# Mutating a nanobody against a Silvimonas DUF2185 protein

The site on this DUF2185 domain-containing protein from Silvimonas posed a problem of mixed chemistry. Aromatic and aliphatic side chains on its strands lay among acidic residues and exposed backbone groups, so a binder had to cover nonpolar surface while leaving polar atoms with partners or water.

Target sequence: MASSENQNNEQLDAKYSAHCIVSNRVLKDGARVGFLYREAADRDDDSGWCITAGDESQDYMDDVTNVSYVTLSAVLKCDSTIMNLLDSEVGAEYVRVGSSALFVRA

Starting nanobody (VHH): QVKLQQSGGGLVQPGGSLRLSCAASESILGTHILGWYRQAPGNQRELVATILPSGKKAYADSVKGRFTISRDNAKNTVYLQMNNLEPGDTAVYYCNLRNPRKGLFGSPYWGQGTQVTVSS

Predicted starting complex, target first:
């Protein structure tokens, strides 16, 4: 019998199966998402989302080992506060203001 | 390469005021998301004030009504006016410029940081 958490994860996996580029600050280091934007997708499995903690230096971002290509559901398990933003059109960009779930559209 | 030179900061008593400045080496303020972040030890750096490319301003709830971000395009400078400072405002403050249409993750530029300490 699946728990409520397992059912929620299965629903997230099904709904948010497209992939994104994400900073390992978010995926691996436990940072909250601070800046994200959507580009045109290059391939069928790509949502076009690029997702960051917003605190990364340029040197950090220049190292490809600091970035991962994962499902949106994997990112949502790290930080669910971006969920309502993910339906936005290509060209959308958001910045978190403060430490709460407040994002402003840039 | 854009360089950001910060000035201001220091030690101030609760209720006091400080003004931070961030001078950019190039005329790019009109095309970038402009921001002031702060970071206390053990915490993730957080954006407390921003001017969006549209000209709209936004503030973290913890600083609304006390902090004001502004810019002077002629001087290529972004400011943070901090009034009615509280001990919880103690942090290193960083200015940031970001253009999401340039480079991976918007090619962020960071100032060097300046310490603000609010203590009696």
């Amino acid at each position: 019998m699946a728990s409520s958490e397992n059912q929620n994860n299965e629903q997230l996996d099904a709904k948010y199966s497209a992939h994104c580029i994400v900073s390992n600050r978010v995926l691996k280091d436990g940072a909250r998402v601070g800046f994200l934007y959507r580009e045109a997708a290059d391939r069928d499995d790509d949502s076009g989302w690029c997702i960051t903690a917003g605190d990364e230096s340029q040197d950090y971002m220049d190292d490809v080992t600091n970035v991962s290509y994962v499902t949106l559901s994997a990112v949502l398990k790290c930080d669910s506060t971006i969920m309502n933003l993910l339906d936005s059109e290509v060209g959308a960009e958001y910045v978190r203001v403060g430490s709460s779930a407040l994002f402003v559209r840039a | 390469q854009v360089k950001l030179q910060q000035s201001g900061g220091g030690l101030v008593q609760p209720g006091g005021s400080l003004r931070l400045s961030c001078a950019a080496s190039e005329s790019i303020l009109g095309t970038h998301i402009l921001g002031w972040y702060r970071q206390a030890p053990g915490n993730q750096r957080e954006l407390v004030a921003t001017i969006l490319p549209s000209g709209k301003k936004a503030y973290a709830d913890s600083v609304k009504g006390r902090f004001t971000i502004s810019r002077d395009n002629a001087k290529n400078t972004v400011y943070l006016q901090m009034n009615n400072l509280e001990p919880g405002d103690t942090a290193v403050y960083y200015c940031n410029l970001r253009n999401p249409r340039k480079g991976l993750f918007g090619s962020p530029y960071w100032g060097q940081g300046t310490q603000v300490t609010v203590s009696s």

All structures and binding changes here were computed by a model that judged predicted interfaces; none was measured. Residues are numbered sequentially along each chain, without an antibody scheme.

At the start, the binder's CDR3 reached target I21, F35, Y37 and M61, while CDR1 and CDR2 met target V104 and A106. The framework also took part, with Q44 on target R32, L47 on target V95 and V97, and W110 on target D55. Each step began from the best design so far, and only predicted improvements were carried forward.

## Step 1: T50S

Binder T50, in CDR2, only grazed target V97, and serine removed just a methyl group. The variant was predicted to bind far worse, and it could not be placed reliably on the target. So light a contact did not explain this; the β-branched threonine may have supported the nanobody's own strand.

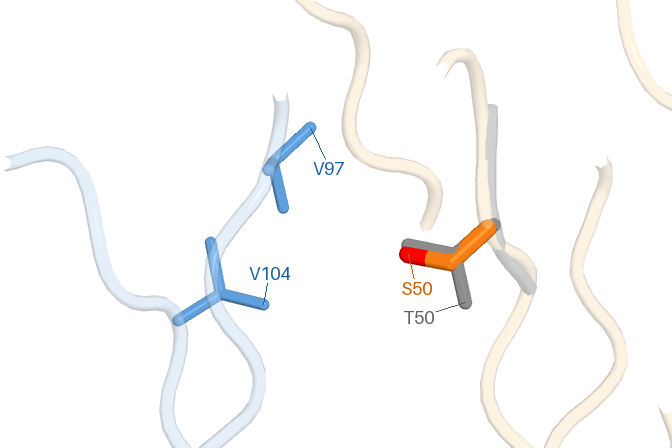
T50S overlaid on the earlier pose, with the old side chain gray, the new one orange and target V97 and V104 blue. Here and below, any dashes link polar atoms that lie close in one sampled model; some don't hold up in repeat predictions, and the text doesn't count them.

## Step 2: L52V, P53R and P100K

In CDR2, L52 rested on target V104 and A106, while P53 had no steady partner; in CDR3, P100 lay against target E93. Together, the three mutations were predicted to strengthen binding, and they were kept.

V52 retained target A106, R53 touched it too and formed a salt bridge with target E93, and K100 hydrogen-bonded to the backbone of target G91. Binder L104 added a backbone hydrogen bond to target Y37. Pairing an arginine with the carboxylate was a plausible source of the gain, though this step alone could not divide the credit.

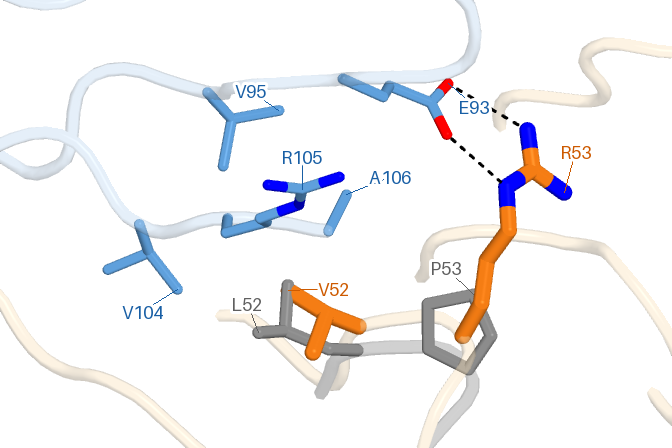
L52V and P53R beside target E93, V104 and A106.

## Step 3: I33N, K100M and S107H

I33 in CDR1 touched target A106; in CDR3, K100 bonded to the target G91 backbone and S107 had no stable contact. The predicted effect of replacing all three was strongly negative.

Yet each new side chain found partners: N33 hydrogen-bonded to target E93, M100 lay on target Y37 and E93, and H107 met target Q58 and bonded to D62. These contacts perhaps failed to repay the loss of a hydrophobic side chain at 33 and a positive charge at 100.

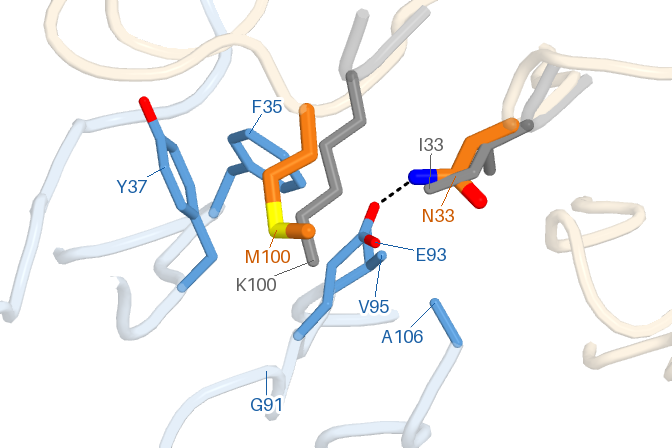
K100M and I33N among target Y37, G91, E93 and A106.

## Step 4: I33A

Binder I33, which leaned on target A106, was trimmed to alanine. This was expected to be a much weaker binder. A33 made no lasting contact, binder Q44 lost a hydrogen bond to target R32, and binder P108 left target Q58. The isoleucine's bulk probably helped seat the wider interface.

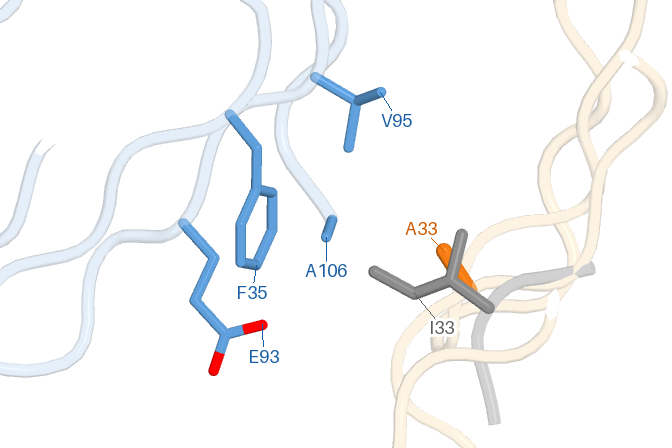
I33A with target F35, E93, V95 and A106.

## Step 5: G106P

G106 in CDR3, which just brushed target Y37, became proline. The variant was predicted to bind better and became the best design so far.

P106 nestled against target F35, Y37 and T52. Binder I33 also reached target F35, binder R101 formed a salt bridge with target D62, and binder P108 met target M61, although binder F105 lost its backbone hydrogen bond to target Y37. The proline ring likely offered the aromatics a compact nonpolar surface while stiffening the loop.

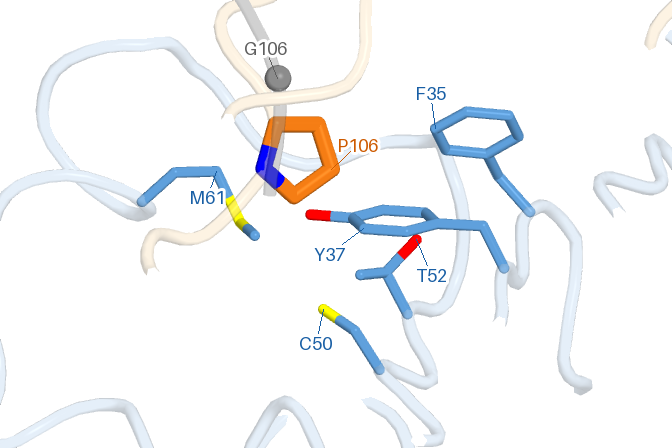
G106P with target F35, Y37 and T52.

## Step 6: T50I, R98K and G103I

Binder T50 skimmed target V97. In CDR3, R98 lay across target F35 and G54, hydrogen-bonding to the latter's backbone, and the G103 backbone bonded to target E39. The combination was predicted to be very harmful.

I50 engaged target V95, V97 and V104, and K98 kept the hydrogen bond, but I103 only grazed target Y37. The pose shifted, and binder Q44 lost target A31 and its hydrogen bonds to target R32. Added bulk may have levered the framework out of position.

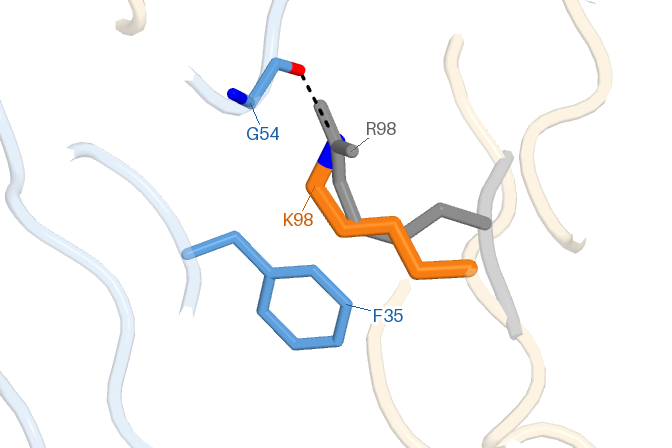
R98K beside target F35 and G54.

## Step 7: V52I

Binder V52, resting on target A106, was lengthened by one carbon. The mutation was predicted to weaken binding. I52 still touched only target A106. Binder Q1 and H32 gained hydrogen bonds to target Q58 and E93, respectively, but CDR3 lost its bond to target E39 and its contact with target T52. The extra carbon seemingly nudged the interface without finding a new partner.

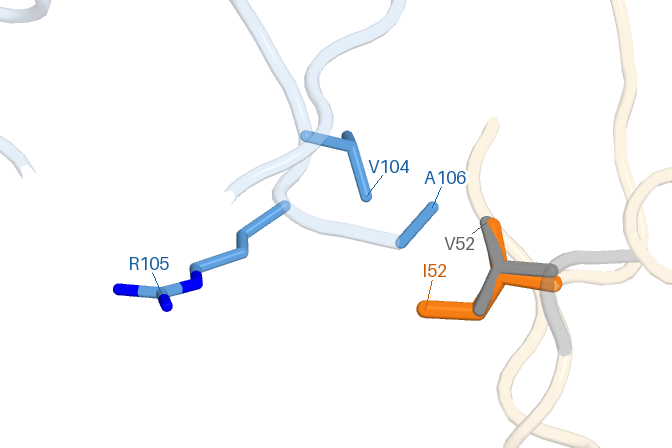
V52I near target V104, R105 and A106.

## Step 8: I33Y

By now binder I33 sat among target F35, E93 and A106. With tyrosine there, the design was predicted to bind far worse. Y33 held no steady contact, and binder R53, R98 and G103 each lost an interaction. The ring was probably too large for a space that alanine had underfilled.

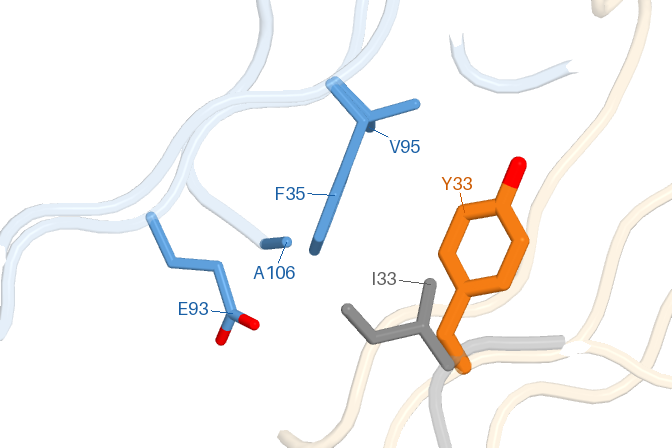
I33Y with target F35, E93, V95 and A106.

## Step 9: Y59T, R98H and K100A

Y59 in CDR2 scarcely reached target V97, binder R98 held target F35 and G54, and binder K100 now lay on target Y37 and E93. These mutations were predicted to weaken binding greatly.

T59 remained marginal, H98 only brushed its partners and made no hydrogen bond, and A100 kept target Y37 alone. Shortening two long, positive side chains on an acidic surface was the likely cost.

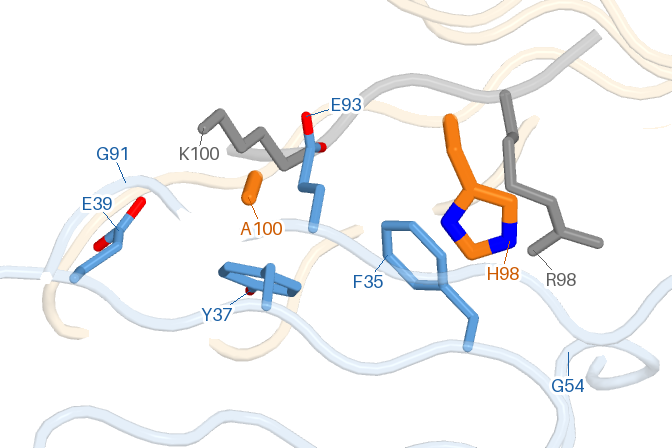
R98H and K100A among target F35, Y37, G54 and E93.

## Step 10: V52G, A58S and R101Y

In CDR2, V52 and A58 touched target A106 and V104, respectively; in CDR3, R101 paired with target D62. The triple mutant was expected to be a far weaker binder. No trustworthy pose emerged, so blaming lost nonpolar surface or the missing salt bridge remained conjecture.

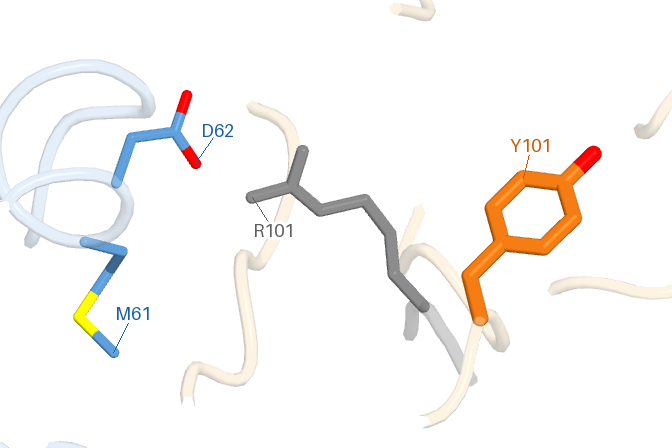
R101Y near target M61 and D62.

## Step 11: R53G

Glycine removed the binder side chain that paired with target E93 and touched A106. The predicted effect was negative. G53 hardly reached target A106, binder H32 bonded to target E93, and binder R101 switched from target D62 to E39. These rearrangements apparently did not make up for the arginine.

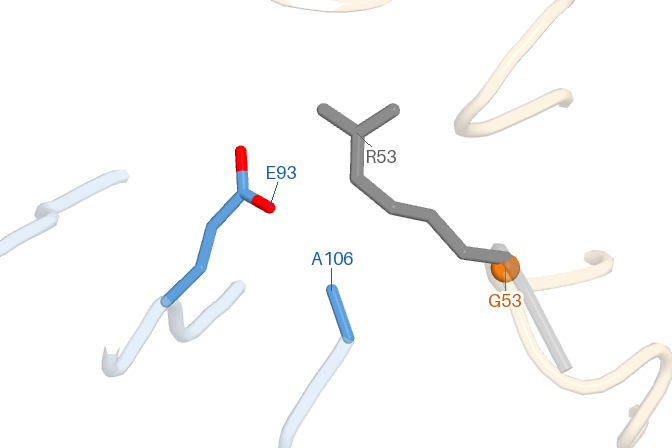
R53G beside target E93 and A106.

## Step 12: R53S, F105N and Y109K

Binder R53 bridged to target E93. In CDR3, F105 covered target I21, V22, S23, C50, M61 and V67, while Y109 skimmed target Q58. Replacing them was predicted to be highly harmful, and the model found no dependable arrangement for the complex. A small amide presumably suited the phenylalanine's largely hydrophobic patch poorly, though the arginine was gone too.

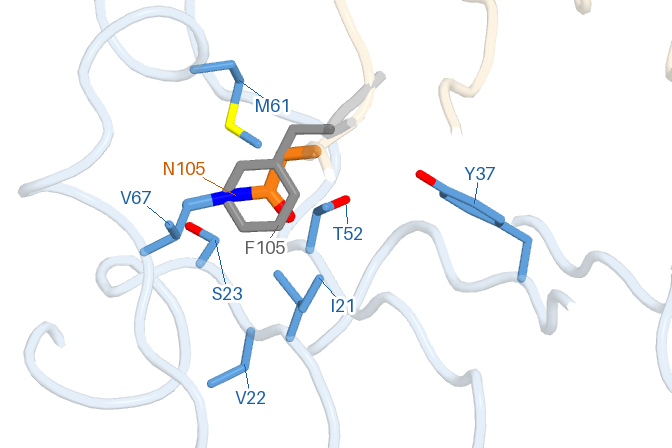
F105N among target I21, V22, S23, M61 and V67.

## Step 13: K102H, L104I and Y109S

Within CDR3, K102 and Y109 made glancing contacts with target E39 and Q58, respectively, and the L104 backbone bonded to target Y37. The variant was predicted to bind worse.

I104 kept that bond and reached target I21, but H102 and S109 had no stable partners. Binder K100, R101 and G103 lost their respective contacts with target Y37, D62 and E39, suggesting that the mutated residues had helped shape the loop.

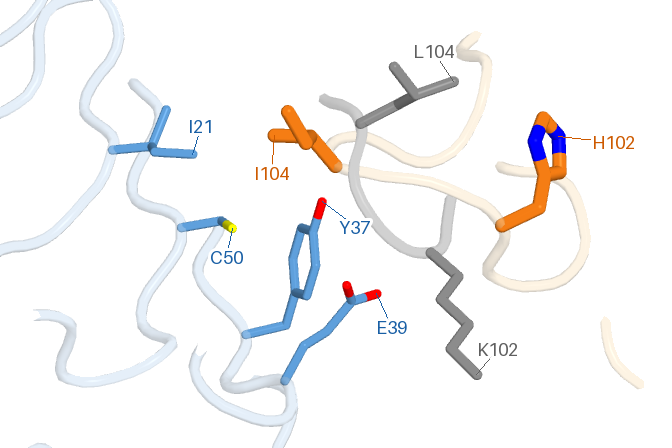
L104I and K102H with target I21, Y37 and E39.

## Step 14: R53L, F105S and P106L

Binder R53 paired with target E93, binder F105 covered the patch around target I21, and binder P106 sat on target F35, Y37 and T52. The predicted effect of these mutations was severely negative.

L53 lost steady contact, while S105 and L106 merely brushed target Y37 and F35, respectively. The CDR3 salt bridge to target D62 and backbone bond to target Y37 also disappeared. The loop had probably lost its hydrophobic footing.

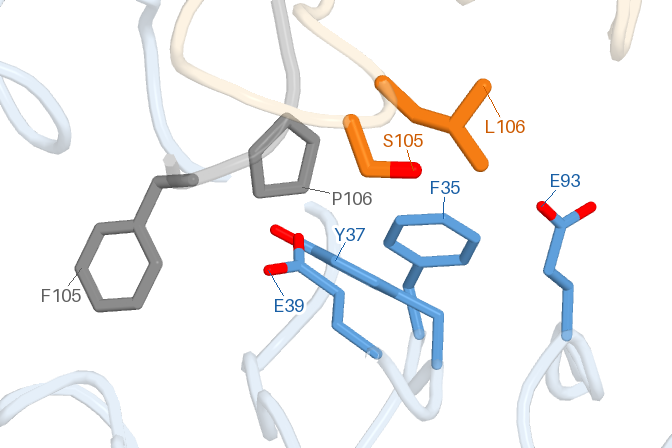
F105S and P106L near target F35 and Y37, with the earlier binder overlaid on the new pose.

## Step 15: R53P

Binder R53, in contact with target E93 and A106, was returned to its original proline. The reversion was predicted to be harmful. P53 still touched target A106 but formed no salt bridge, and binder P108 left target M61. As with glycine, this pointed to the charge pair, and suggested that arginine had contributed in step 2.

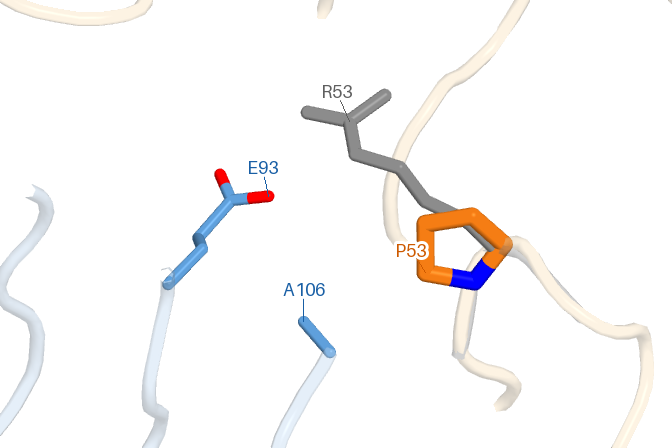
R53P beside target E93 and A106.

## Step 16: V52F, R98K and P106M

Binder V52 touched target A106, binder R98 held target F35 and G54, and binder P106 lay on target F35, Y37 and T52. The resulting design was expected to be a much weaker binder.

F52 added target V95 and V104, and M106 traded target Y37 for G54, E56 and M61. However, K98 kept only target F35, binder I33 left target A106, and binder Q44 lost its hydrogen bonds to target R32. As in step 6, larger side chains may have gained local packing at the expense of the overall fit, although both variants also shared R98K.

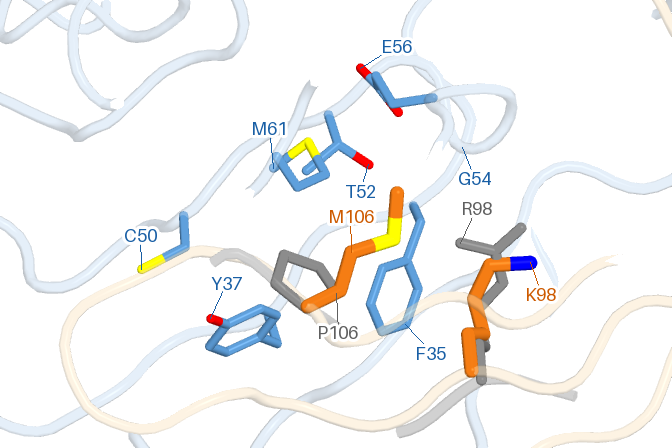
P106M and R98K among target F35, Y37, T52, G54 and M61.

## The final design

The best design overall came from step 5. It carried L52V, P53R, P100K and G106P, and was predicted to bind far better than the starting nanobody.

Final sequence: QVKLQQSGGGLVQPGGSLRLSCAASESILGTHILGWYRQAPGNQRELVATIVRSGKKAYADSVKGRFTISRDNAKNTVYLQMNNLEPGDTAVYYCNLRNKRKGLFPSPYWGQGTQVTVSS

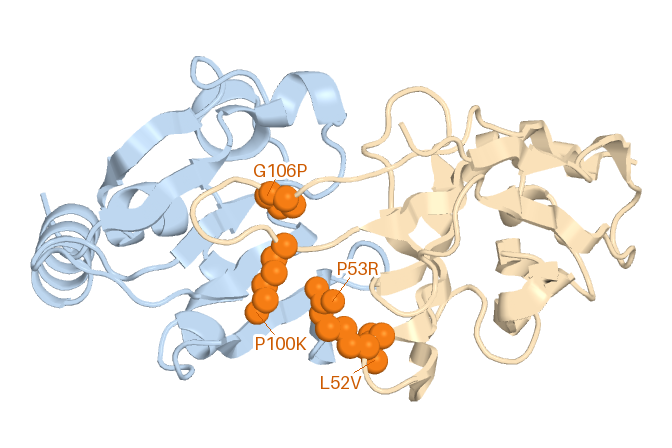
The final complex, with the target pale blue, the binder pale orange and the mutated side chains as orange spheres.

## What this target wants from a binder

The predictions favored a CDR3 with a nonpolar core: aromatic F105 on the patch around target I21, M61 and V67, and compact, rigid P106 against target F35 and Y37. They also favored a medium hydrophobic side chain at binder 33, and valine over isoleucine at binder 52.

Around these, long, positive side chains were preferred: R53 for target E93, R98 for target F35 and the G54 backbone, K100 for target Y37 and E93, and R101 for target D62. Single mutations supported the choices at binder 33, 50, 52, 53 and 106; the case for 98, 100, 101 and 105 rested on contacts and combined mutations.

The predictions argued against shrinking or enlarging binder I33, trimming T50 or removing those charges. They also disfavored bulkier combinations that added local contacts while costing the hydrogen bonds between framework Q44 and target R32.